Target sequence, a zinc-ribbon domain-containing protein from Treponema (possibly one domain of it): MMTNVCSGCGREIEKNFVYCPWCGIQLIRKESREYQNLFFEQVERKRRTEQEQKLQNVGKQLDELEKELDVLVLCAELAR

Starting binder sequence, a 72-residue minibinder: SPPSPSEEERQIRKAIALEKVIAETEELQRVVAEIRAMVEGGIDMDKARRMLAASIADQKRLVADLNAVKAN

Predicted complex (target, then binder):
Amino acid sequence: MMTNVCSGCGREIEKNFVYCPWCGIQLIRKESREYQNLFFEQVERKRRTEQEQKLQNVGKQLDELEKELDVLVLCAELAR
Amino acid sequence: SPPSPSEEERQIRKAIALEKVIAETEELQRVVAEIRAMVEGGIDMDKARRMLAASIADQKRLVADLNAVKAN
């Protein structure tokens, strides 16, 4: 049974619903739990993806800093 | 399902460590920019290079550690 459930709150589901509106998850017991798990998994996956991107970006920045430092040393030697 | 308490603590520690690496890397970027400006003045680059190279290597190792433990 497919449902369009709210989330956060403030969002109210019409009748014909099978869900709770106020926290997004109400009661169609098993289905509520499955929706909750899916939501948590999506949030977690998004967080993991963002963290992975930050790690890759800072690693790239460090590689570029290392190359820039080498260039600066060379420039300083040539200017002598 | 929600992560266990110990798993949640691990995630918080990883996020804090990542933010520290990001902040230190930004500081290194500022220091390198200052050294670039001083190169024209004949600064002794050998000491500055050793200190910066060591700090960059430390941050790269921390990034590698964070990549290794993010799976669990």
């Amino acid at each position: 049974m497919m449902t369009n459930v709210c989330s956060g709150c403030g969002r109210e589901i019409e009748k014909n619903f099978v869900y709770c509106p106020w926290c997004g998850i109400q009661l169609i017991r098993k289905e509520s739990r499955e929706y909750q798990n899916l939501f948590f998994e999506q949030v977690e996956r998004k967080r993991r993806t963002e963290q992975e991107q930050k790690l890759q970006n800072v690693g790239k920045q460090l590689d570029e800093l290392e190359k820039e430092l080498d260039v600066l040393v060379l420039c300083a030697e040539l200017a002598r | 399902s929600p992560p266990s308490p110990s798993e949640e603590e691990r995630q918080i520690r990883k996020a804090i460590a990542l933010e520290k690496v990001i902040a230190e890397t930004e500081e290194l970027q500022r220091v390198v920019a200052e050294i670039r400006a001083m190169v024209e003045g004949g600064i002794d680059m050998d000491k500055a290079r050793r200190m910066l190279a060591a700090s960059i290597a430390d941050q790269k190792r921390l990034v590698a550690d964070l990549n290794a433990v993010k799976a669990n």

All structures and outcomes here are computed predictions, not laboratory measurements.

The site lies mostly along the target's helices. A greasy strip runs through the target's Leu55, Val58, Leu62, Leu65, Leu69, Leu72, Val73, Cys75 and Ala76. Charged residues flank it: Glu44, Arg47, Lys54, Asp63, Glu66 and Glu68. In the starting model, two binder helices lie against this surface. Helix 1 brings Leu18, Ile22, Thr25, Val32 and Val39 to the strip, while Glu19 pairs with the target's Lys54 and Arg36 with its Glu68. Helix 2 adds Met45, Arg49, Leu52, Ile56 and Leu66. Ahead of the helices, the binder's Pro2 rests on the target's Phe40.

Each step below makes two substitutions together in the template, which is the best design so far.

## Step 1: Gln11Arg and Gln59Arg

What happens when two neutral, polar side chains, one on each binder helix, both become positively charged?

The new design ranks better than the starting one, so Arg11 and Arg59 both enter the template. At position 11, a hydrogen bond to the target's Glu44 becomes a salt bridge, although the new charge also sits close to the target's Arg47. At position 59, the side chain rests on the target's Leu62 both before and after. The opposite charge of Glu44 plausibly helps, but the two substitutions were made together, so neither can be credited alone.

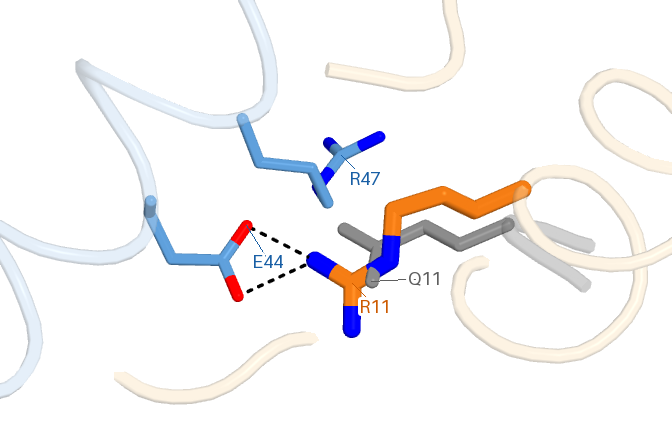
Close-up of Gln11Arg with the target's Glu44 and Arg47; the old side chain is gray, the new one orange and the target's residues blue. Here and below, any dashes link polar atoms that lie close in one sampled model; the description keeps to bonds found in a majority of the models.

## Step 2: Lys14Leu and Met45Leu

Would leucine serve better than lysine near the start of helix 1, and better than methionine near the start of helix 2?

This pair is predicted to weaken binding, and the template stays as it was. Lys14 had lain against the target's Gln51, a contact that Leu14 hardly makes. Met45 had covered the target's Ala76, and Leu45 holds no steady contact with the target at all. Leucine is greasy too, but it lacks methionine's longer, unbranched chain, which may be what reaches Ala76.

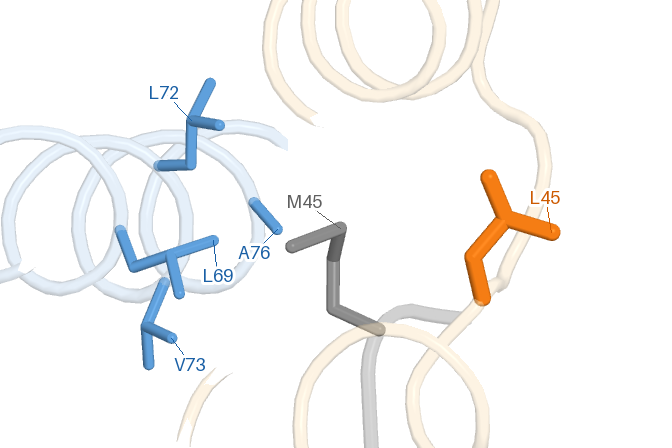
Close-up of Met45Leu with the target's Leu69, Leu72, Val73 and Ala76.

## Step 3: Arg11Lys and Val21Ile

Does it matter which positive side chain faces Glu44, and does one extra carbon at position 21 help?

Neither seems to count for much: the design ranks about level with the template, which is left unchanged. Lys11 repeats what Arg11 did, forming a salt bridge with the target's Glu44 while lying against Arg47. Position 21 has only a marginal contact with the target's Val58, with valine or with isoleucine. Since both substitutions preserve the character of the side chain, a tie is unsurprising.

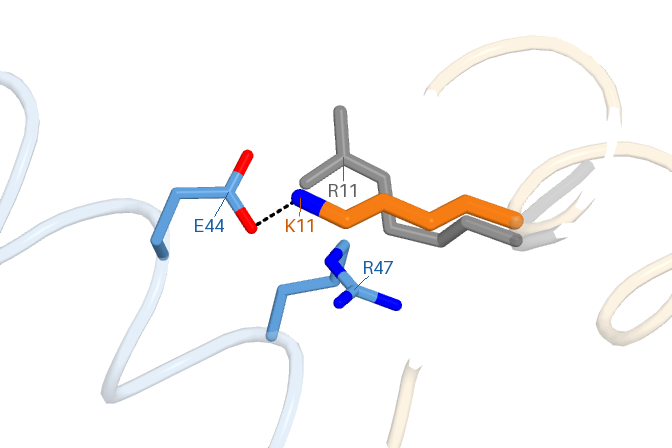
Close-up of Arg11Lys with the target's Glu44 and Arg47.

## Step 4: Leu28Asp and Val39Phe

Can helix 1 accept an acid at position 28 along with a large aromatic ring at position 39?

The combination ranks far worse and is not carried forward. In the template, Leu28 sits at the edge of the target's Leu65, and Val39 is packed against Leu72, Cys75 and Ala76. The model of the new design is too uncertain to show where either new side chain goes. A negative charge suits a greasy neighborhood poorly, and phenylalanine is much bulkier than valine, so either substitution could be to blame.

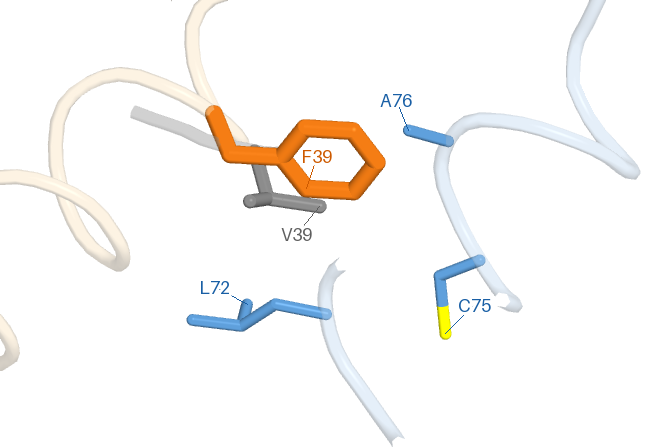
Close-up of Val39Phe with the target's Leu72, Cys75 and Ala76.

## Step 5: Arg49Trp and Leu66Asp

What if a broad aromatic ring replaces Arg49, while an acid replaces Leu66 near the end of helix 2?

Binding is predicted to weaken greatly, so the template keeps Arg49 and Leu66. Arg49 had been lying across the target's Leu69 and Val73, and Leu66 had been pressed against its Leu55. Once again the new complex is not modelled with enough confidence to read its contacts. Placing a charge where leucine met leucine is a likely cause, though tryptophan's part cannot be separated from it.

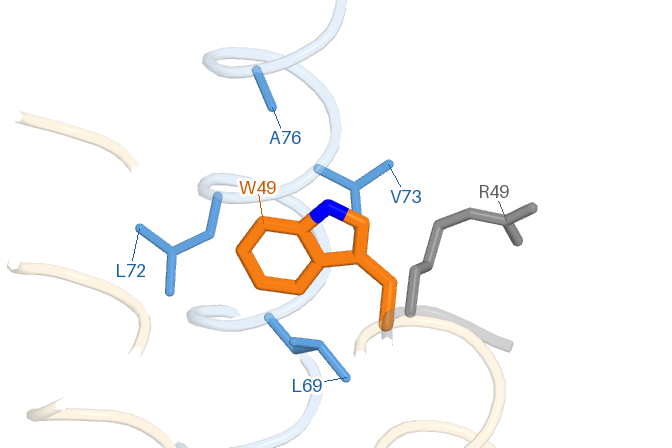
Close-up of Arg49Trp with the target's Leu69, Leu72, Val73 and Ala76.

## Step 6: Arg11His and Ile35Tyr

Could histidine stand in for Arg11, and could tyrosine at position 35 find something to touch?

The contacts change, yet the ranking hardly moves, and the template stands. His11 gives up the salt bridge with the target's Glu44 and instead hydrogen-bonds to Arg47. Ile35 had no steady contact with the target, whereas Tyr35 settles on Leu69 and Leu72. Against that gain, Val39 loses Cys75 and Met45 loses Ala76. Gains and losses may roughly cancel.

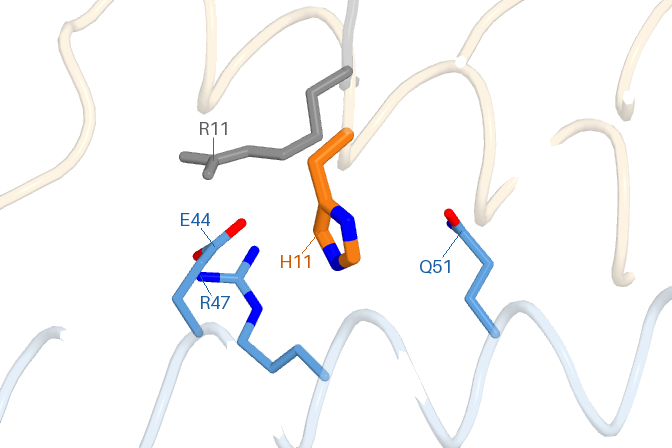
Close-up of Arg11His with the target's Glu44, Arg47 and Gln51.

## Step 7: Leu18Phe and Ile35Leu

Is there room for a ring at position 18, in the middle of helix 1's contact face, if position 35 changes only from one aliphatic residue to another?

The modelled interface deteriorates badly, and both substitutions are dropped. Leu18 had been nestled against the target's Lys54 and Leu55, while Ile35 had no steady partner. No trustworthy placement emerges for Phe18 or Leu35. The larger ring may simply not fit where leucine did, but the pairing leaves that unproven.

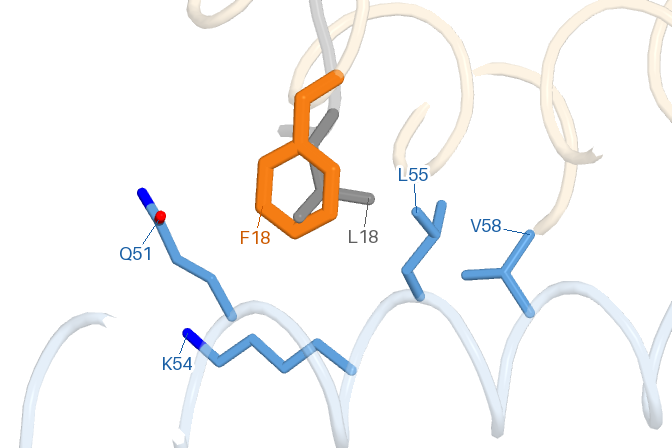
Close-up of Leu18Phe with the target's Gln51, Lys54, Leu55 and Val58.

## Step 8: Lys14Phe and Ala54Arg

If leucine reached Gln51 poorly from position 14, does a larger aromatic side chain do any better, with an arginine added at position 54?

The result is a near tie, and the template remains the same. Phe14 does rest on the target's Gln51, just as Lys14 did. Position 54 has no steady contact with the target either before or after, so its new charge has no visible partner. With the one relevant contact preserved, little change is what one might expect.

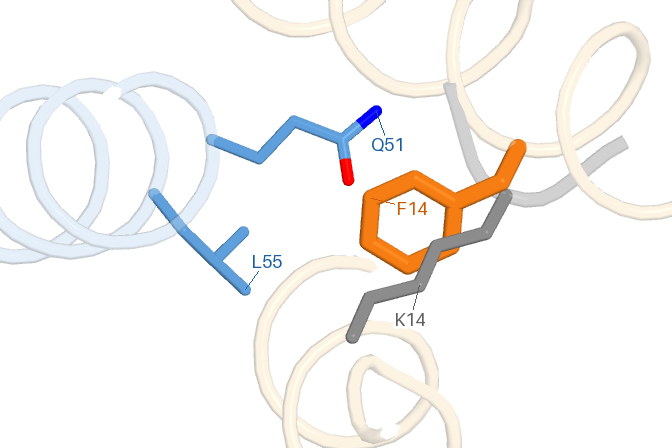
Close-up of Lys14Phe with the target's Gln51 and Leu55.

## Step 9: Arg49Tyr and Arg59Lys

Does tyrosine at position 49 make better use of the greasy strip than arginine, while lysine takes over from Arg59?

On paper it touches more, but the design ranks about the same and is not adopted. Tyr49 spreads over the target's Leu69, Leu72, Val73 and Ala76, where Arg49 met only Leu69 and Val73. Lys59 stays on the target's Leu62. Elsewhere, Val39 gives up Cys75 and Met45 gives up Ala76, which may offset what the ring gains.

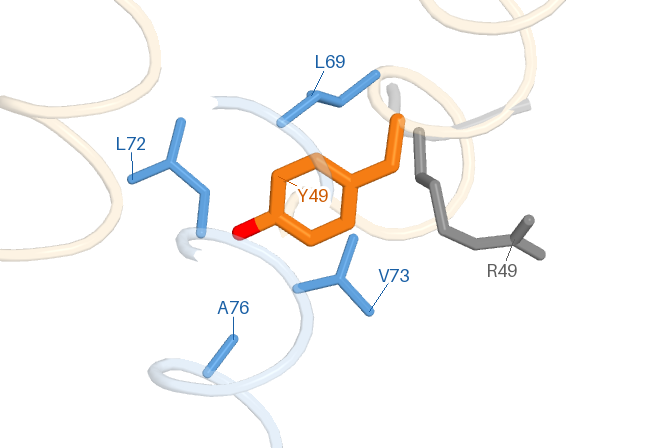
Close-up of Arg49Tyr with the target's Leu69, Leu72, Val73 and Ala76.

## Step 10: Glu19Gln and Leu66Met

How much rides on the negative charge at position 19, when Leu66 is also exchanged for another greasy residue?

The new design ranks worse, so Glu19 and Leu66 stay. Glu19 had formed a salt bridge with the target's Lys54, but neutral Gln19 makes no steady contact. Leu18, one residue earlier, also comes away from Lys54. Met66, by contrast, still covers the target's Leu55. The lost charge pair is the more visible damage, although methionine's share cannot be excluded.

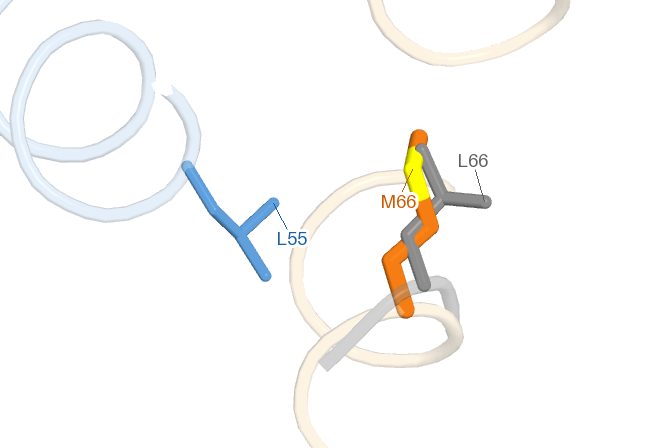
Close-up of Leu66Met with the target's Leu55.

## Step 11: Thr25Ala and Ala53Leu

Can threonine on helix 1 be trimmed to alanine if helix 2 gains a leucine at position 53?

Binding is predicted to weaken, and neither substitution is kept. Thr25 had touched the target's Val58 and Leu62, and the smaller Ala25 holds only Leu62. Leu53 does pick up Leu69, which Ala53 had only grazed, and several neighboring residues gain contacts as well. The contacts therefore do not fully explain the drop. The loss at Val58 is one candidate.

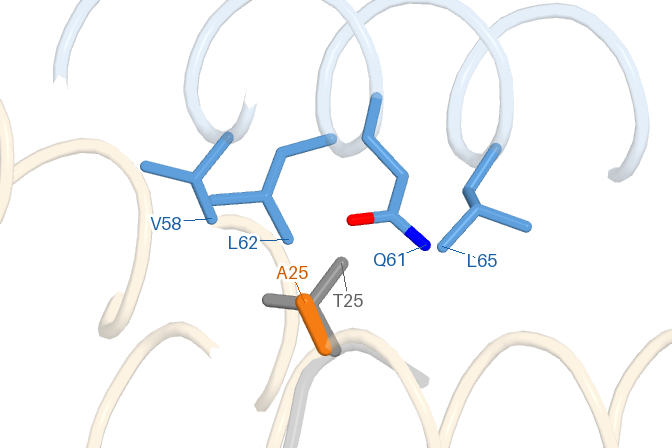
Close-up of Thr25Ala with the target's Val58, Gln61, Leu62 and Leu65.

## Step 12: Glu19His and Arg36Glu

What follows when helix 1 loses its acid at position 19 and has its charge reversed at position 36?

This version ranks worse, and the template is untouched. His19 finds no steady contact, so the salt bridge with the target's Lys54 disappears. Arg36 had paired with the target's Glu68, whereas Glu36 brings a second negative charge close to it, though the side chain still rests on Leu72. Both changes undo favorable charge pairing, a reasonable explanation for the decline.

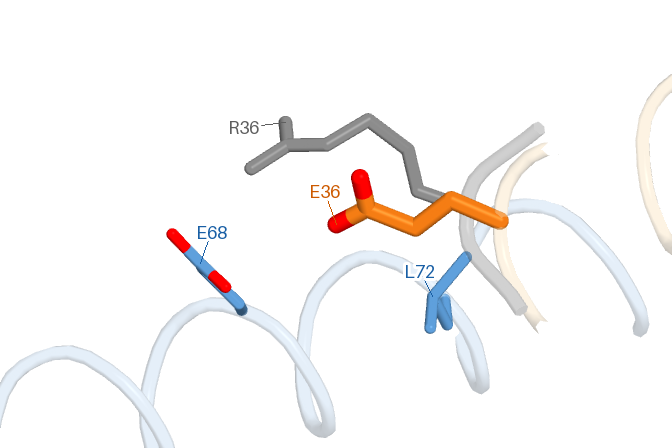
Close-up of Arg36Glu with the target's Glu68 and Leu72.

## Step 13: Ser55Ala and Val69Ile

Can two small changes on helix 2, at positions with no steady contact with the target, make any difference?

They do: the modelled interface improves by a large margin, and Ala55 and Ile69 join Arg11 and Arg59 in the template. Directly, the new side chains do little, with Ala55 just grazing the target's Leu69 and Ile69 its Leu55. The whole binder shifts, however. Leu28 now packs against Leu65, Val32 reaches Leu69, and the side chain of Arg49 hydrogen-bonds to the backbone of Ala76, while a few older contacts are lost. The benefit may come through this new placement, but the contacts don't show which substitution drives it.

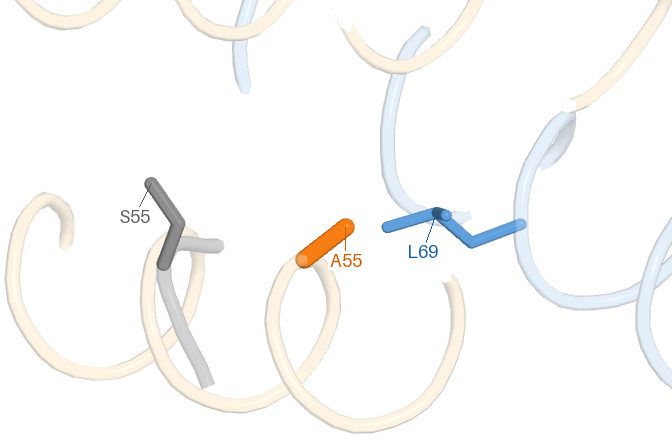
Close-up of Ser55Ala with the target's Leu69, the old binder laid onto the new pose.

## Step 14: Glu8Gln and Leu62Phe

Now that the binder has moved, does it need the charge at position 8, and will a ring do at position 62?

The ranking is practically level, and the template does not change. Glu8 had formed a salt bridge with the target's Arg47, which neutral Gln8 does not replace. The binder's Phe62 covers the target's own Leu62, as the binder's Leu62 did. Losing the charge pair without a clear penalty suggests that it contributes modestly, or that phenylalanine compensates.

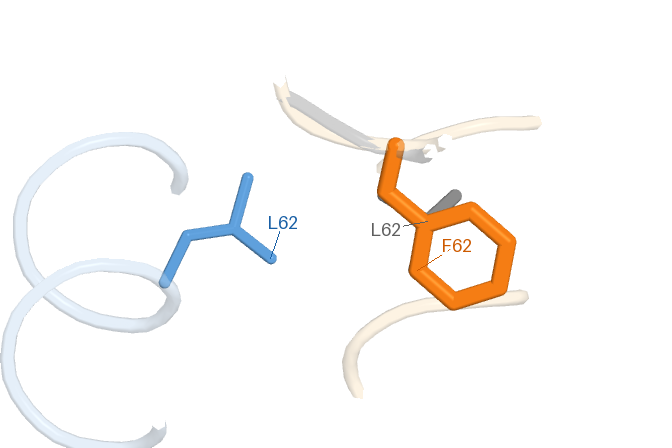
Close-up of Leu62Phe with the target's Leu62, the old binder laid onto the new pose.

## Step 15: Met45Phe and Leu66Glu

Does a ring at position 45 cover more of the strip, and can position 66 hold a glutamate?

The design ranks far worse, and the template keeps Met45 and Leu66. Phe45 actually touches more, reaching the target's Leu72 and Val73 as well as Ala76. Glu66 keeps Leu55 but loses Val58. The binder also shifts again, and Leu28 and Val32 give up the contacts with Leu65 and Leu69 that they had gained in step 13. An acid against greasy residues is a plausible culprit, though not an isolated one.

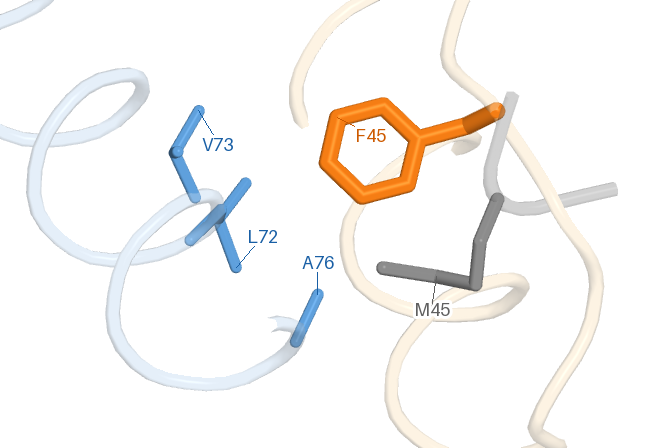
Close-up of Met45Phe with the target's Leu72, Val73 and Ala76, the old binder laid onto the new pose.

## Step 16: Lys14Phe and Arg59Gln

Phe14 returns in the shifted pose. Can Arg59 go back to glutamine at the same time?

Little separates this design from the template, which stays in place. Phe14 again rests on the target's Gln51. Arg59 had formed a salt bridge with the target's Glu66 and hydrogen-bonded to the backbone of Leu62. Gln59 keeps that hydrogen bond and still touches Glu66 and Leu69, but being neutral it cannot form the salt bridge. The shared contacts may be enough to hold the ranking.

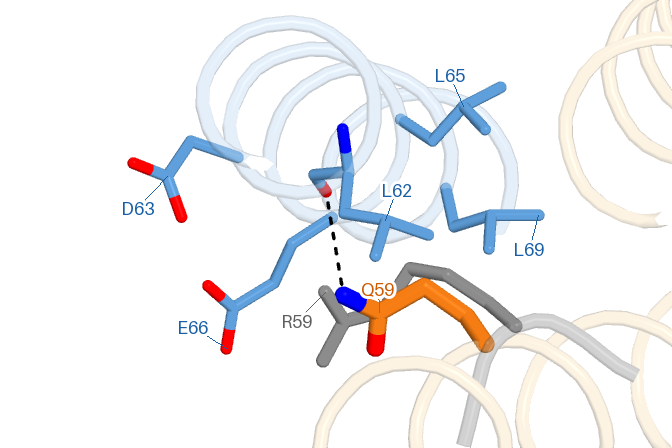
Close-up of Arg59Gln with the target's Leu62, Asp63, Leu65, Glu66 and Leu69.

## Step 17: Arg11Tyr and Arg59Trp

Can aromatic rings replace both arginines at once?

They can, with no clear gain or loss in the ranking, so the template keeps its arginines. Tyr11 gives up the salt bridge with the target's Glu44 and lies on Arg47 and Gln51 instead. Trp59 loses the salt bridge with Glu66 but retains the hydrogen bond to the backbone of Leu62 and the packing on Glu66 and Leu69. Broader ring contacts may make up for the missing charges.

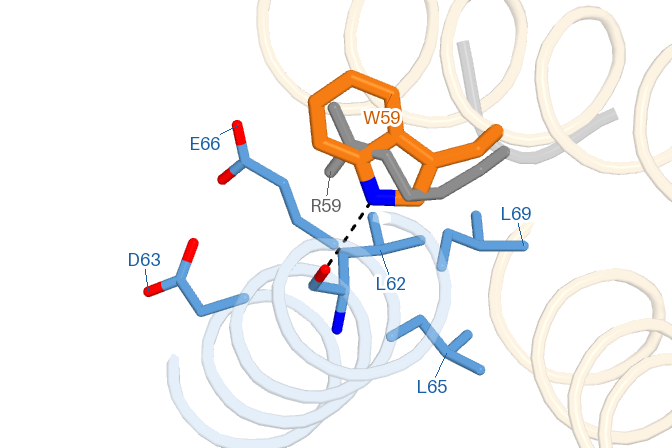
Close-up of Arg59Trp with the target's Leu62, Asp63, Leu65, Glu66 and Leu69.

## Step 18: Pro2Ile and Leu66Tyr

Will position 66 take a large, mostly greasy ring, with isoleucine in place of Pro2?

It appears to, but the design ranks about equal to the template and does not replace it. Ile2 sits on the target's Phe40, as Pro2 did. Tyr66 keeps Leu55 and Val58 and adds Gly59 and Leu62. These extra contacts bring no predicted advantage, and the model does not show why.

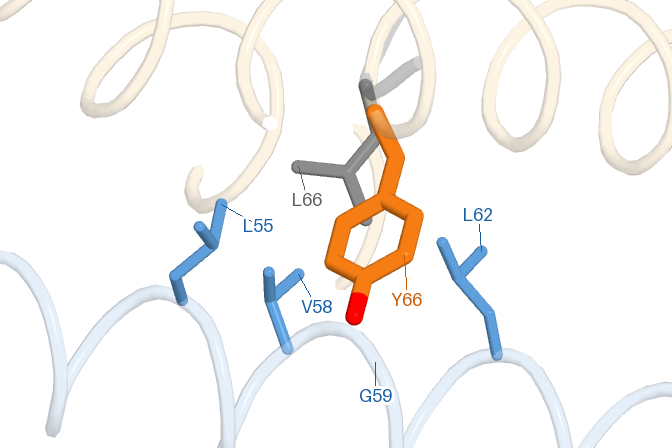
Close-up of Leu66Tyr with the target's Leu55, Val58, Gly59 and Leu62.

## The design that ranks best

The best design overall is the template from step 13, which carries Gln11Arg, Gln59Arg, Ser55Ala and Val69Ile. It ranks far better than the starting design, and its predicted interface is confident.

Final binder sequence: SPPSPSEEERRIRKAIALEKVIAETEELQRVVAEIRAMVEGGIDMDKARRMLAAAIADRKRLVADLNAIKAN

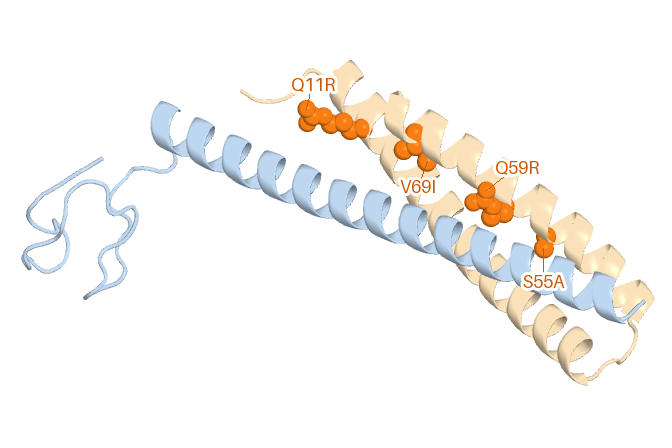
The whole final complex, with the target in pale blue, the binder in pale orange and the side chains that differ from the start as orange spheres.

## What this target wants from a binder

The predictions favor two helices that keep a greasy face on the strip from Leu55 to Ala76, with charges matched along its edges.

Position 66 is best kept greasy. Leucine serves well and tyrosine ties, while both pairs that placed an acid there rank far worse. At positions 18, 39 and 45, the original leucine, valine and methionine remain the safest choices, since every pair that altered them ranks worse or far worse. Thr25 also looks worth keeping. Each of these warnings comes from paired substitutions, so none is conclusive.

Among the charges, Glu19 facing the target's Lys54 has the most consistent support: both pairs that removed it rank worse. Arg36 facing Glu68 is sensible too, though its reversal was tested only alongside a change at Glu19. Not every salt bridge seems essential. Position 11 tolerates arginine, lysine, histidine or tyrosine, and position 59 tolerates arginine, lysine, glutamine or tryptophan, all without a clear change in ranking. Position 14 accepts lysine or phenylalanine, whereas leucine appeared only in a pair that ranks worse.

The largest gain came with alanine at position 55 and isoleucine at 69, which barely touch the target. Residues at the margin of the interface therefore deserve attention, because they may affect how the whole binder sits. More contacts alone are a poor guide: tyrosine at 49 or 66 adds several without improving the ranking. What the predictions most clearly advise against is placing an acid against the greasy strip.